The target is bacteriohemerythrin from Solidesulfovibrio, a member of a family of helical, oxygen-binding di-iron proteins. The site is a mostly helical surface with a hydrophobic patch of methionines and leucines, bordered by serines and charged side chains.

Target sequence: MALLAWSDRLSVNIAEIDNQHHKLVDMVNELHDAMKSGKAETVLMRIVKELKQYAATHFALEEKYMKGNNYPEYQIHKTEHDKFVAKVVQVESDCNKGKCAMSMDILSFLSGWLVNHIKGTDKKYGPFLNNCGIH

The starting design, a 68-residue minibinder: RHRLRPYEEFADNIIDQAEDAESRREAREQIREALDFMVPQMRREGFSDEEIRAVVDTVRAKADQALQ

Computed backbone of the complex, before any changes:
Amino acid sequence: MALLAWSDRLSVNIAEIDNQHHKLVDMVNELHDAMKSGKAETVLMRIVKELKQYAATHFALEEKYMKGNNYPEYQIHKTEHDKFVAKVVQVESDCNKGKCAMSMDILSFLSGWLVNHIKGTDKKYGPFLNNCGIH
Amino acid sequence: RHRLRPYEEFADNIIDQAEDAESRREAREQIREALDFMVPQMRREGFSDEEIRAVVDTVRAKADQALQ
């Protein structure tokens, strides 16, 4: 059983974005599974790096849709994206200095932040972008 | 020192998500999976048996109330 379950309640009614959200949930579950199995720190760092890279690509897509269609809350939404990226970059920097432990702090942050962002902030753009013809 | 905070936040996040599960069975499985992860992790970090039991009891009480 996965730590985080995908459900239709997470859908923003945009197929490409829903697929990317599903992949991000899968990557948080991968980190959880690796920690549970006692995987080496290098494995945990690789998963976090891959999650960061995928999240950046995903945020770029969302920002392209929001900016390209004049979504009124674009700047507020982008600020949440920037805070996520800043947090993950901070963790990577600590790990590159050889003193990072993949801890409950990062897993708790990722599992809470990501799902709340999808359920709340991302859901707000769904009706707006659907009215612009994006599905 | 709040070494328990990440565990408390993790559990709260999972309980919140379990309230959105499609069935009560899925919700309970999600909570159990979280506890099955948390307890060994807390042992690796050196928490006492008493500390671990208190967290488990709190999570179970919160989950029972949330899923009633």

Every structure and outcome here comes from computation, and none has been measured at the bench.

The binder meets the target with two helices. F10 on helix 1 and F37 on helix 2 both rest against target M104 and L107, while binder D16, D20 and E33 form salt bridges around the edge. Each design below is built on the best one so far, the working design, and compared with it. All changes are in the binder.

The first design combines P6K, E9L and E33D. On helix 1, P6 lies against target M104 and D105 and E9 grazes target S108. On helix 2, E33 touches target H32 and pairs with target K36. Predicted affinity falls, and the binder cannot be placed reliably. A shorter acid at 33 might struggle to reach the lysine, but any of the three changes could be responsible.

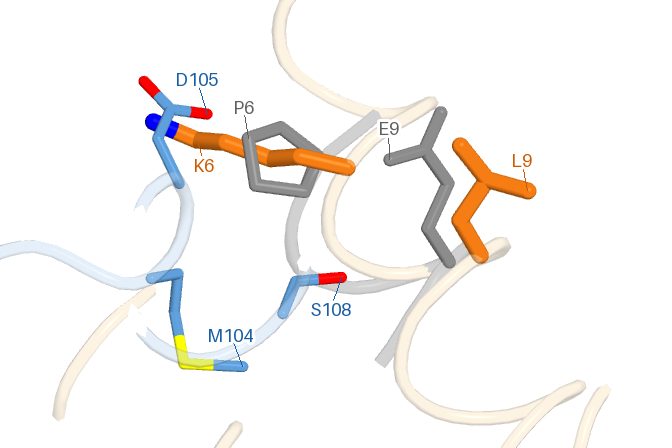
P6K and E9L near target M104, D105 and S108, with old side chains in gray, new ones in orange and target residues in blue. These views use one predicted model apiece and draw its polar contacts as dashes; the text goes by what most predictions agree on, which may be fewer bonds.

Q41F puts a ring on helix 2, where the glutamine leans on target M104. Computed binding goes down. The phenylalanine reaches target M35, S103 and M104, so the contacts offer no obvious explanation. Extra hydrophobic contact does not guarantee a better design.

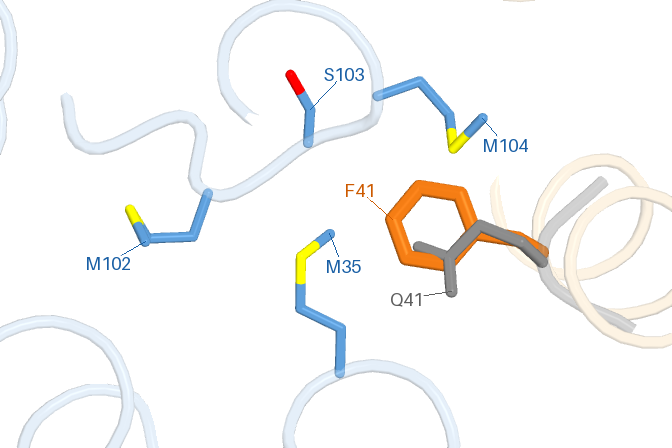
Q41F with target M35, M102, S103 and M104.

P6A, N13Q and D16E all lie on helix 1. P6 touches target M104 and D105, N13 hydrogen-bonds to the backbone of target S108 and covers G112, and D16 pairs with target K119. The result is a predicted loss. A6 keeps the proline's partners and Q13 adds hydrogen bonds, but E16 has no lasting contact. Binder D20 also loses target K119, although binder E19 picks up salt bridges. The rearranged polar network may simply fit less well.

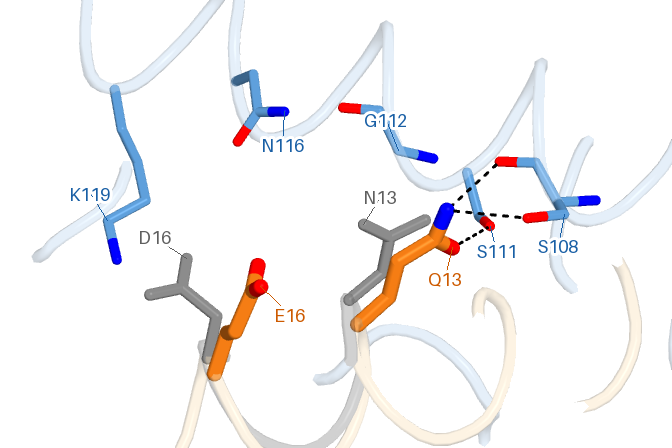
N13Q and D16E with target S108, S111, G112, N116 and K119.

Next come E9R, D16A and R32E, again on the starting design. E9 only brushes target S108, D16 has its salt bridge to target K119, and R32 on helix 2 makes no consistent contact. Predicted affinity rises sharply, and this becomes the working design, with all three changes carried forward. Binder R9 forms a salt bridge with target D105, hydrogen-bonds to that residue's backbone and to S108, and lies against S108. Neither A16 nor E32 engages the target, so the arginine is the likeliest contributor, though it is not isolated here. Its length and positive charge seem to suit the target aspartate well enough to offset the nearby positive charge of target K87.

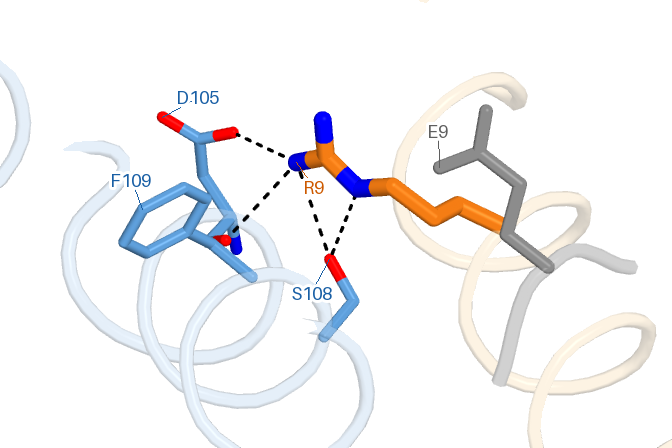
E9R with target D105, S108 and F109.

F37I alters the helix 2 residue that sits among target H32, M35, K36, M104 and L107. It is predicted to be very harmful, and no dependable bound arrangement emerges. Isoleucine is hydrophobic too, but a short, branched side chain probably cannot span this patch as a flat ring does.

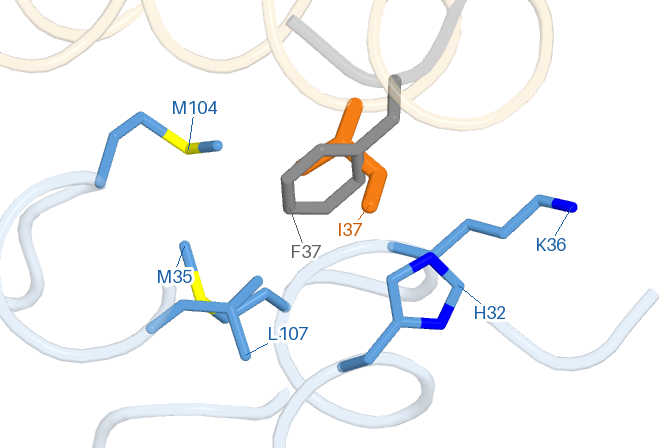
F37I with target H32, M35, K36, M104 and L107.

Y7R, R9I and D20G replace a tyrosine resting on target M104, the arginine holding target D105 and S108, and an aspartate paired with target K119. Computed binding drops steeply. R7 stays on the methionine and takes up a salt bridge to target D105, but I9 hardly reaches target S108 and G20 only skims target R9. The new charge pair apparently cannot make up for what is removed, and glycine may also loosen the helix.

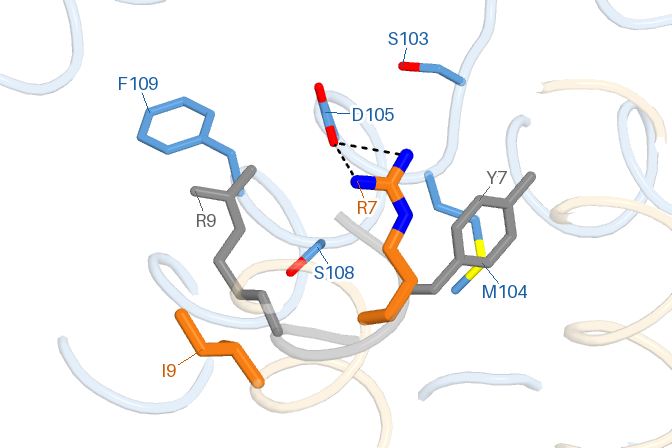
R9I and Y7R with target S103, M104, D105, S108 and F109.

E29R reverses a charge on helix 2, at a position with no stable target contact in the working design. The change is expected to reduce affinity. R29 finds no partner either, but contacts shift elsewhere. Some are gained, while binder D20 loses target K119 and binder Q41 loses a hydrogen bond to the backbone of target M35. The effect looks indirect, and its cause is unclear.

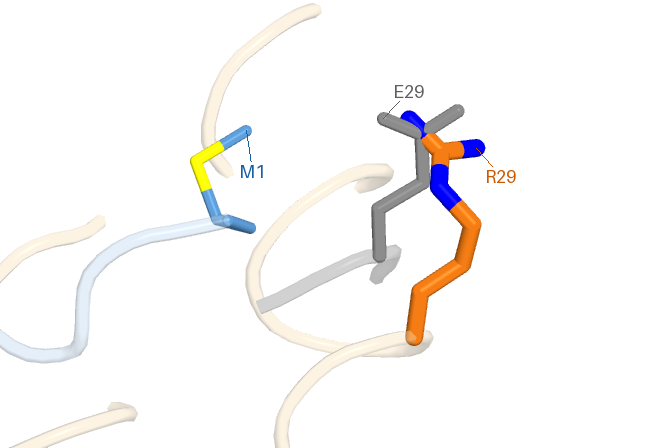
E29R with target M1.

Y7K exchanges the tyrosine on target M104 for lysine. The predicted loss is large, and the binder's position becomes uncertain. Aromatic rings sit well against methionine, and a flexible, charged chain is probably a poor cover for this part of the patch.

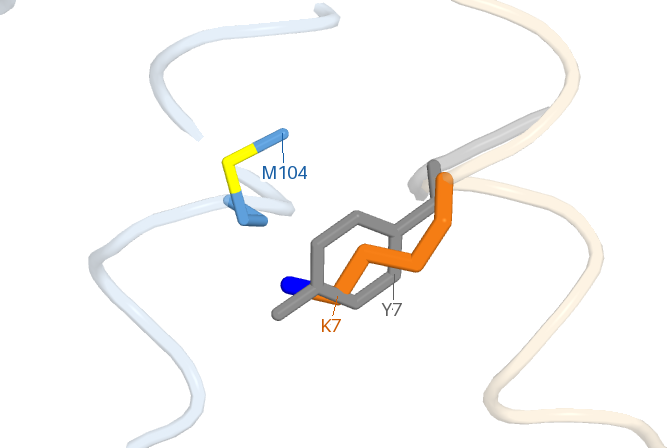
Y7K laid onto the earlier design's pose, beside target M104.

Another design joins Y7W, R9I and E45F. Y7 contacts target M104, binder R9 bonds to target D105 and S108, and E45 on helix 2 just reaches target M104. Predicted affinity falls a long way. W7 keeps the methionine contact, I9 scarcely meets target S108, and F45 has no regular partner. Losing the arginine's polar bonds plausibly contributes, though either new ring could add to the cost.

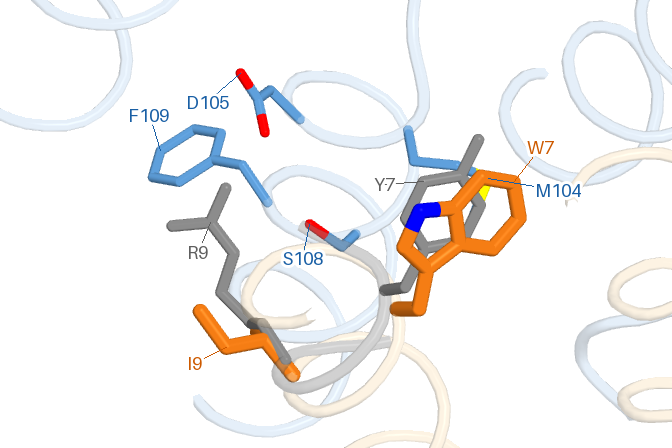
R9I and Y7W with target M104, D105, S108 and F109.

R9W, N13T and R44W replace that same arginine, the asparagine bonded to the backbone of target S108, and a helix 2 arginine that grazes target M35 and G38. Together they are predicted to be harmless, but with no clear gain the working design stays. W9 lies across target S108, F109 and G112, T13 meets target S111, G112 and V115, and W44 makes no lasting contact. Broader packing may be standing in for the lost polar bonds, which suggests there is more than one way to cover this target helix.

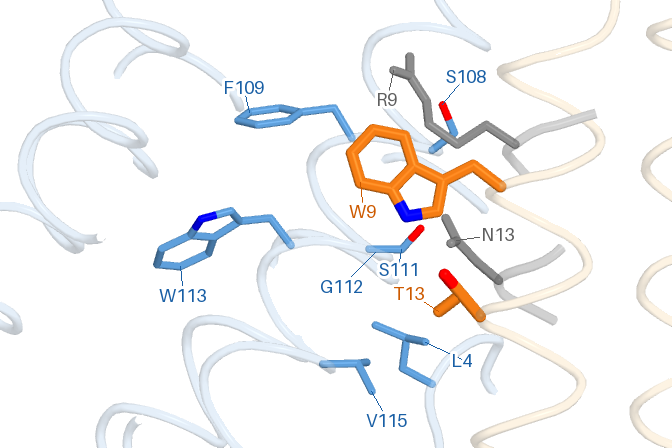
R9W and N13T with target residues including S108, F109, S111, G112 and V115.

F37W enlarges the ring that contacts target H32, M35, K36, M104 and L107. Computed binding goes down sharply. Tryptophan keeps these partners except L107, and binder Q41 loses its bond to the target M35 backbone. Taken with F37I, this suggests that the spot selects for phenylalanine's shape, and that being hydrophobic or aromatic is not enough.

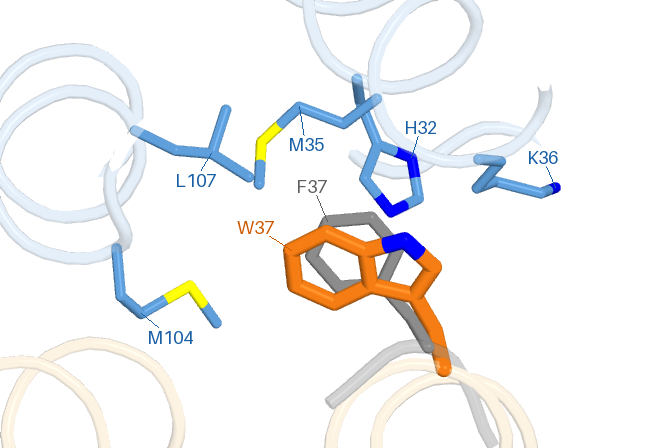
F37W with target H32, M35, K36, M104 and L107.

R9L, F10L and E45L introduce three leucines. Binder R9 holds target D105 and S108, F10 nestles against target L3, M104, L107 and S108, and E45 brushes target M104. The set is expected to reduce affinity greatly. L10 touches the same residues as the phenylalanine, L9 keeps only packing against target S108, and L45 has no steady partner. Leucine may fill the space at 10 less completely, but that cannot be separated from the loss of the arginine.

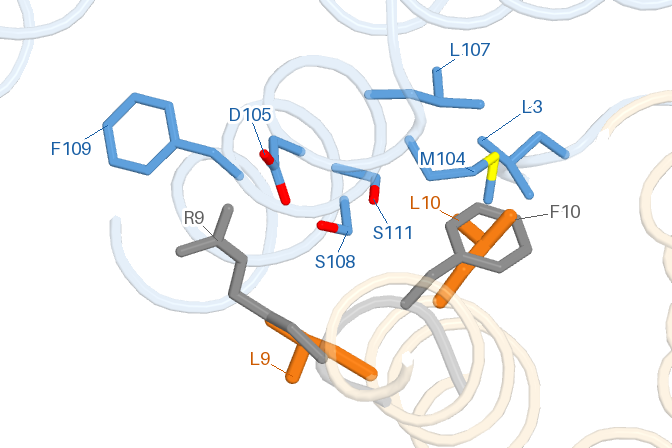
F10L and R9L with target residues including L3, M104, D105, L107 and S108.

E33F changes a glutamate that, in the working design, rests against target M1. A large predicted loss follows, with no trustworthy placement of the binder. The earlier design containing E33D also lacked one, so both length and charge may matter here, although there are no new contacts to confirm it.

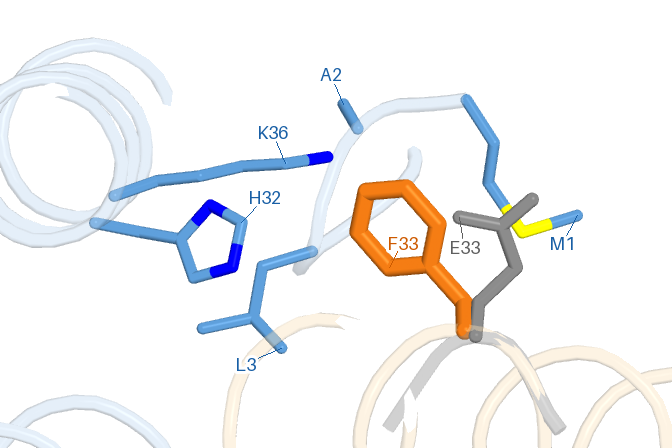
E33F with target M1, A2, L3, H32 and K36.

R9A, D20N and E45Y act on the arginine at target D105, the aspartate at target K119 and the glutamate near target M104. Predicted affinity falls. Y45 hydrogen-bonds to target E41 and touches target A101, but A9 only grazes target S108 and N20 has no stable contact. The tyrosine's new interactions probably do not repay the missing salt bridges.

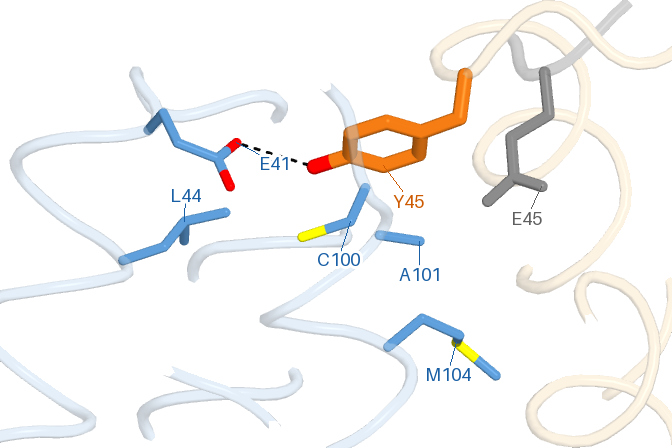
E45Y with target E41, L44, C100, A101 and M104.

R9E, alone, restores the starting glutamate in place of the arginine bonded to target D105 and S108. This is predicted to be harmful. E9 makes only glancing contact with the serine, and binder D20 loses target K119. Because A16 and E32 remain, this shows that the arginine itself contributes to the earlier predicted gain, probably by complementing a target aspartate that glutamate would repel.

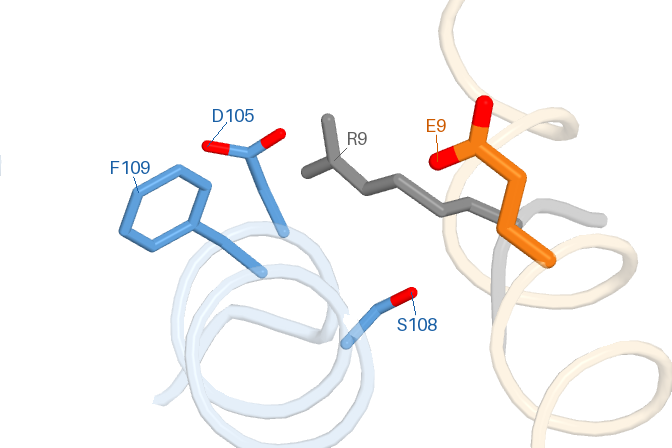
R9E with target D105, S108 and F109.

In the design with Y7L, E29K and R44K, the old tyrosine lies on target M104, E29 has no regular partner, and R44 skims target M35 and G38. Computed binding falls heavily, and the binder settles into no reliable position. Y7L is a reasonable suspect given Y7K, but a positive charge at 29 also brought a predicted loss by itself.

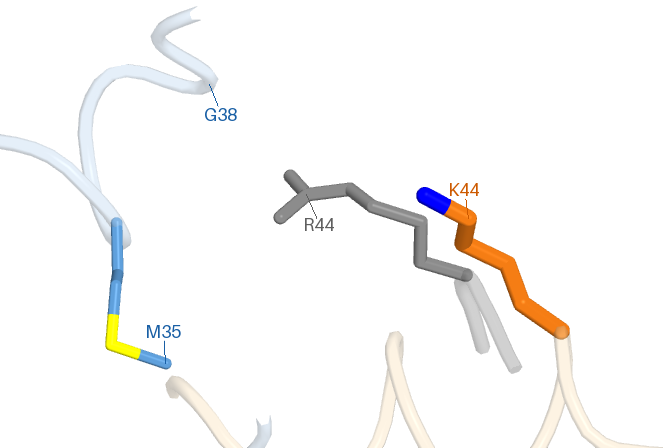
R44K with target M35 and G38.

F10Q, F37N and E45M put amides in place of both phenylalanines on target M104 and L107, and methionine in place of the glutamate at the edge of M104. The combination is predicted to be severely harmful, leaving the complex poorly defined. Amides are costly to bury without hydrogen-bond partners, so they likely cannot replace the rings on this patch.

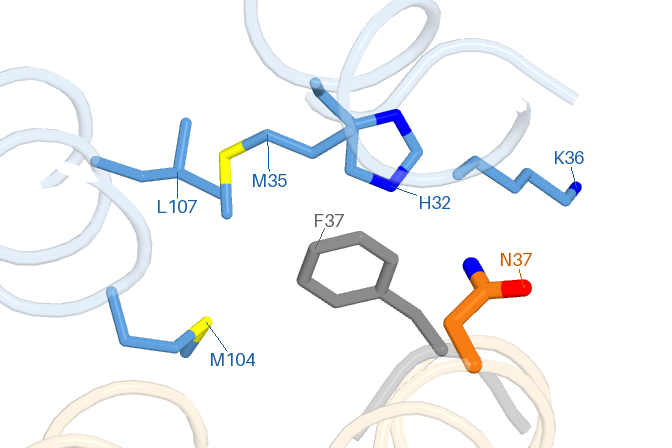
F37N laid onto the earlier design's pose, with target H32, M35, K36, M104 and L107.

P40D replaces a helix 2 proline that has no consistent contact with the target. Predicted affinity rises, and the change joins the working design. D40 lightly touches target K36, while binder R9 gains contact with target F109. Removing a proline may make the helix more regular, and an acid near a lysine may add attraction, but so faint a contact does not settle the reason.

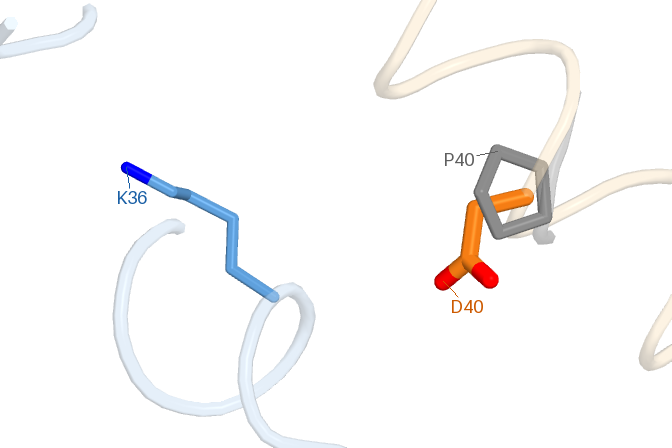
P40D with target K36.

On that background come M38F, Q41E and R44H, all in helix 2. M38 grazes target M104, Q41 lies against target M35 and hydrogen-bonds to its backbone, and R44 brushes target M35, K36 and G38. Computed binding goes far down, and no convincing bound position remains. Glutamate cannot donate a hydrogen bond as glutamine does, which may matter, but the other two changes are not tested separately.

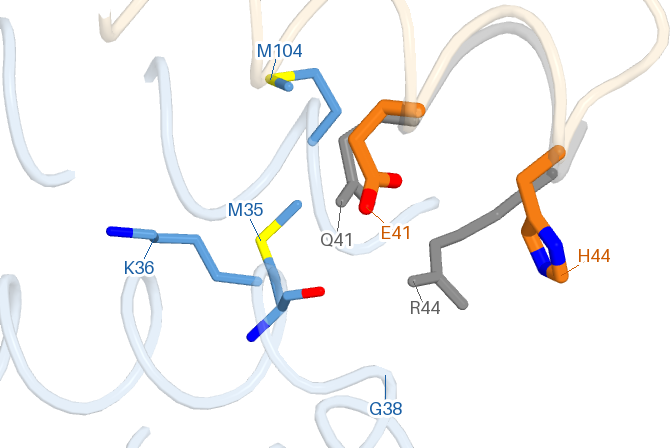
Q41E and R44H with target M35, K36, G38 and M104.

The best design overall carries E9R, D16A, R32E and P40D. Its interface is modelled with confidence, and its predicted affinity is far above that of the start.

Final sequence: RHRLRPYERFADNIIAQAEDAESRREAREQIEEALDFMVDQMRREGFSDEEIRAVVDTVRAKADQALQ

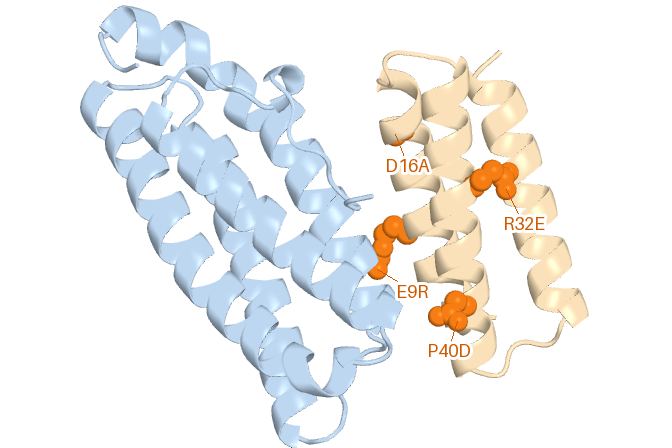
The whole final complex, with the target in pale blue, the binder in pale orange and side chains that differ from the start as orange spheres.

For this target, the predictions favor an aromatic center over M104 and its hydrophobic neighbors: phenylalanine at binder position 37, tyrosine at 7 and phenylalanine at 10. The evidence is strongest at 37, where both isoleucine and tryptophan bring large predicted losses. It is weakest at 10, which is only ever changed alongside other positions.

Around that center, they favor polar side chains matched to the target. That means arginine at binder position 9 for target D105 and S108, aspartate at 20 for target K119, glutamine at 41 for the target M35 backbone, and glutamate at 33. Aspartate is preferred to proline at 40, and tryptophan at 9 is tolerated in the company of N13T and R44W. The predictions argue against lysine at 7, arginine at 29, phenylalanine at 33 or 41, and any resizing of the ring at 37. They also discourage giving up the established salt bridges for extra contacts at the rim.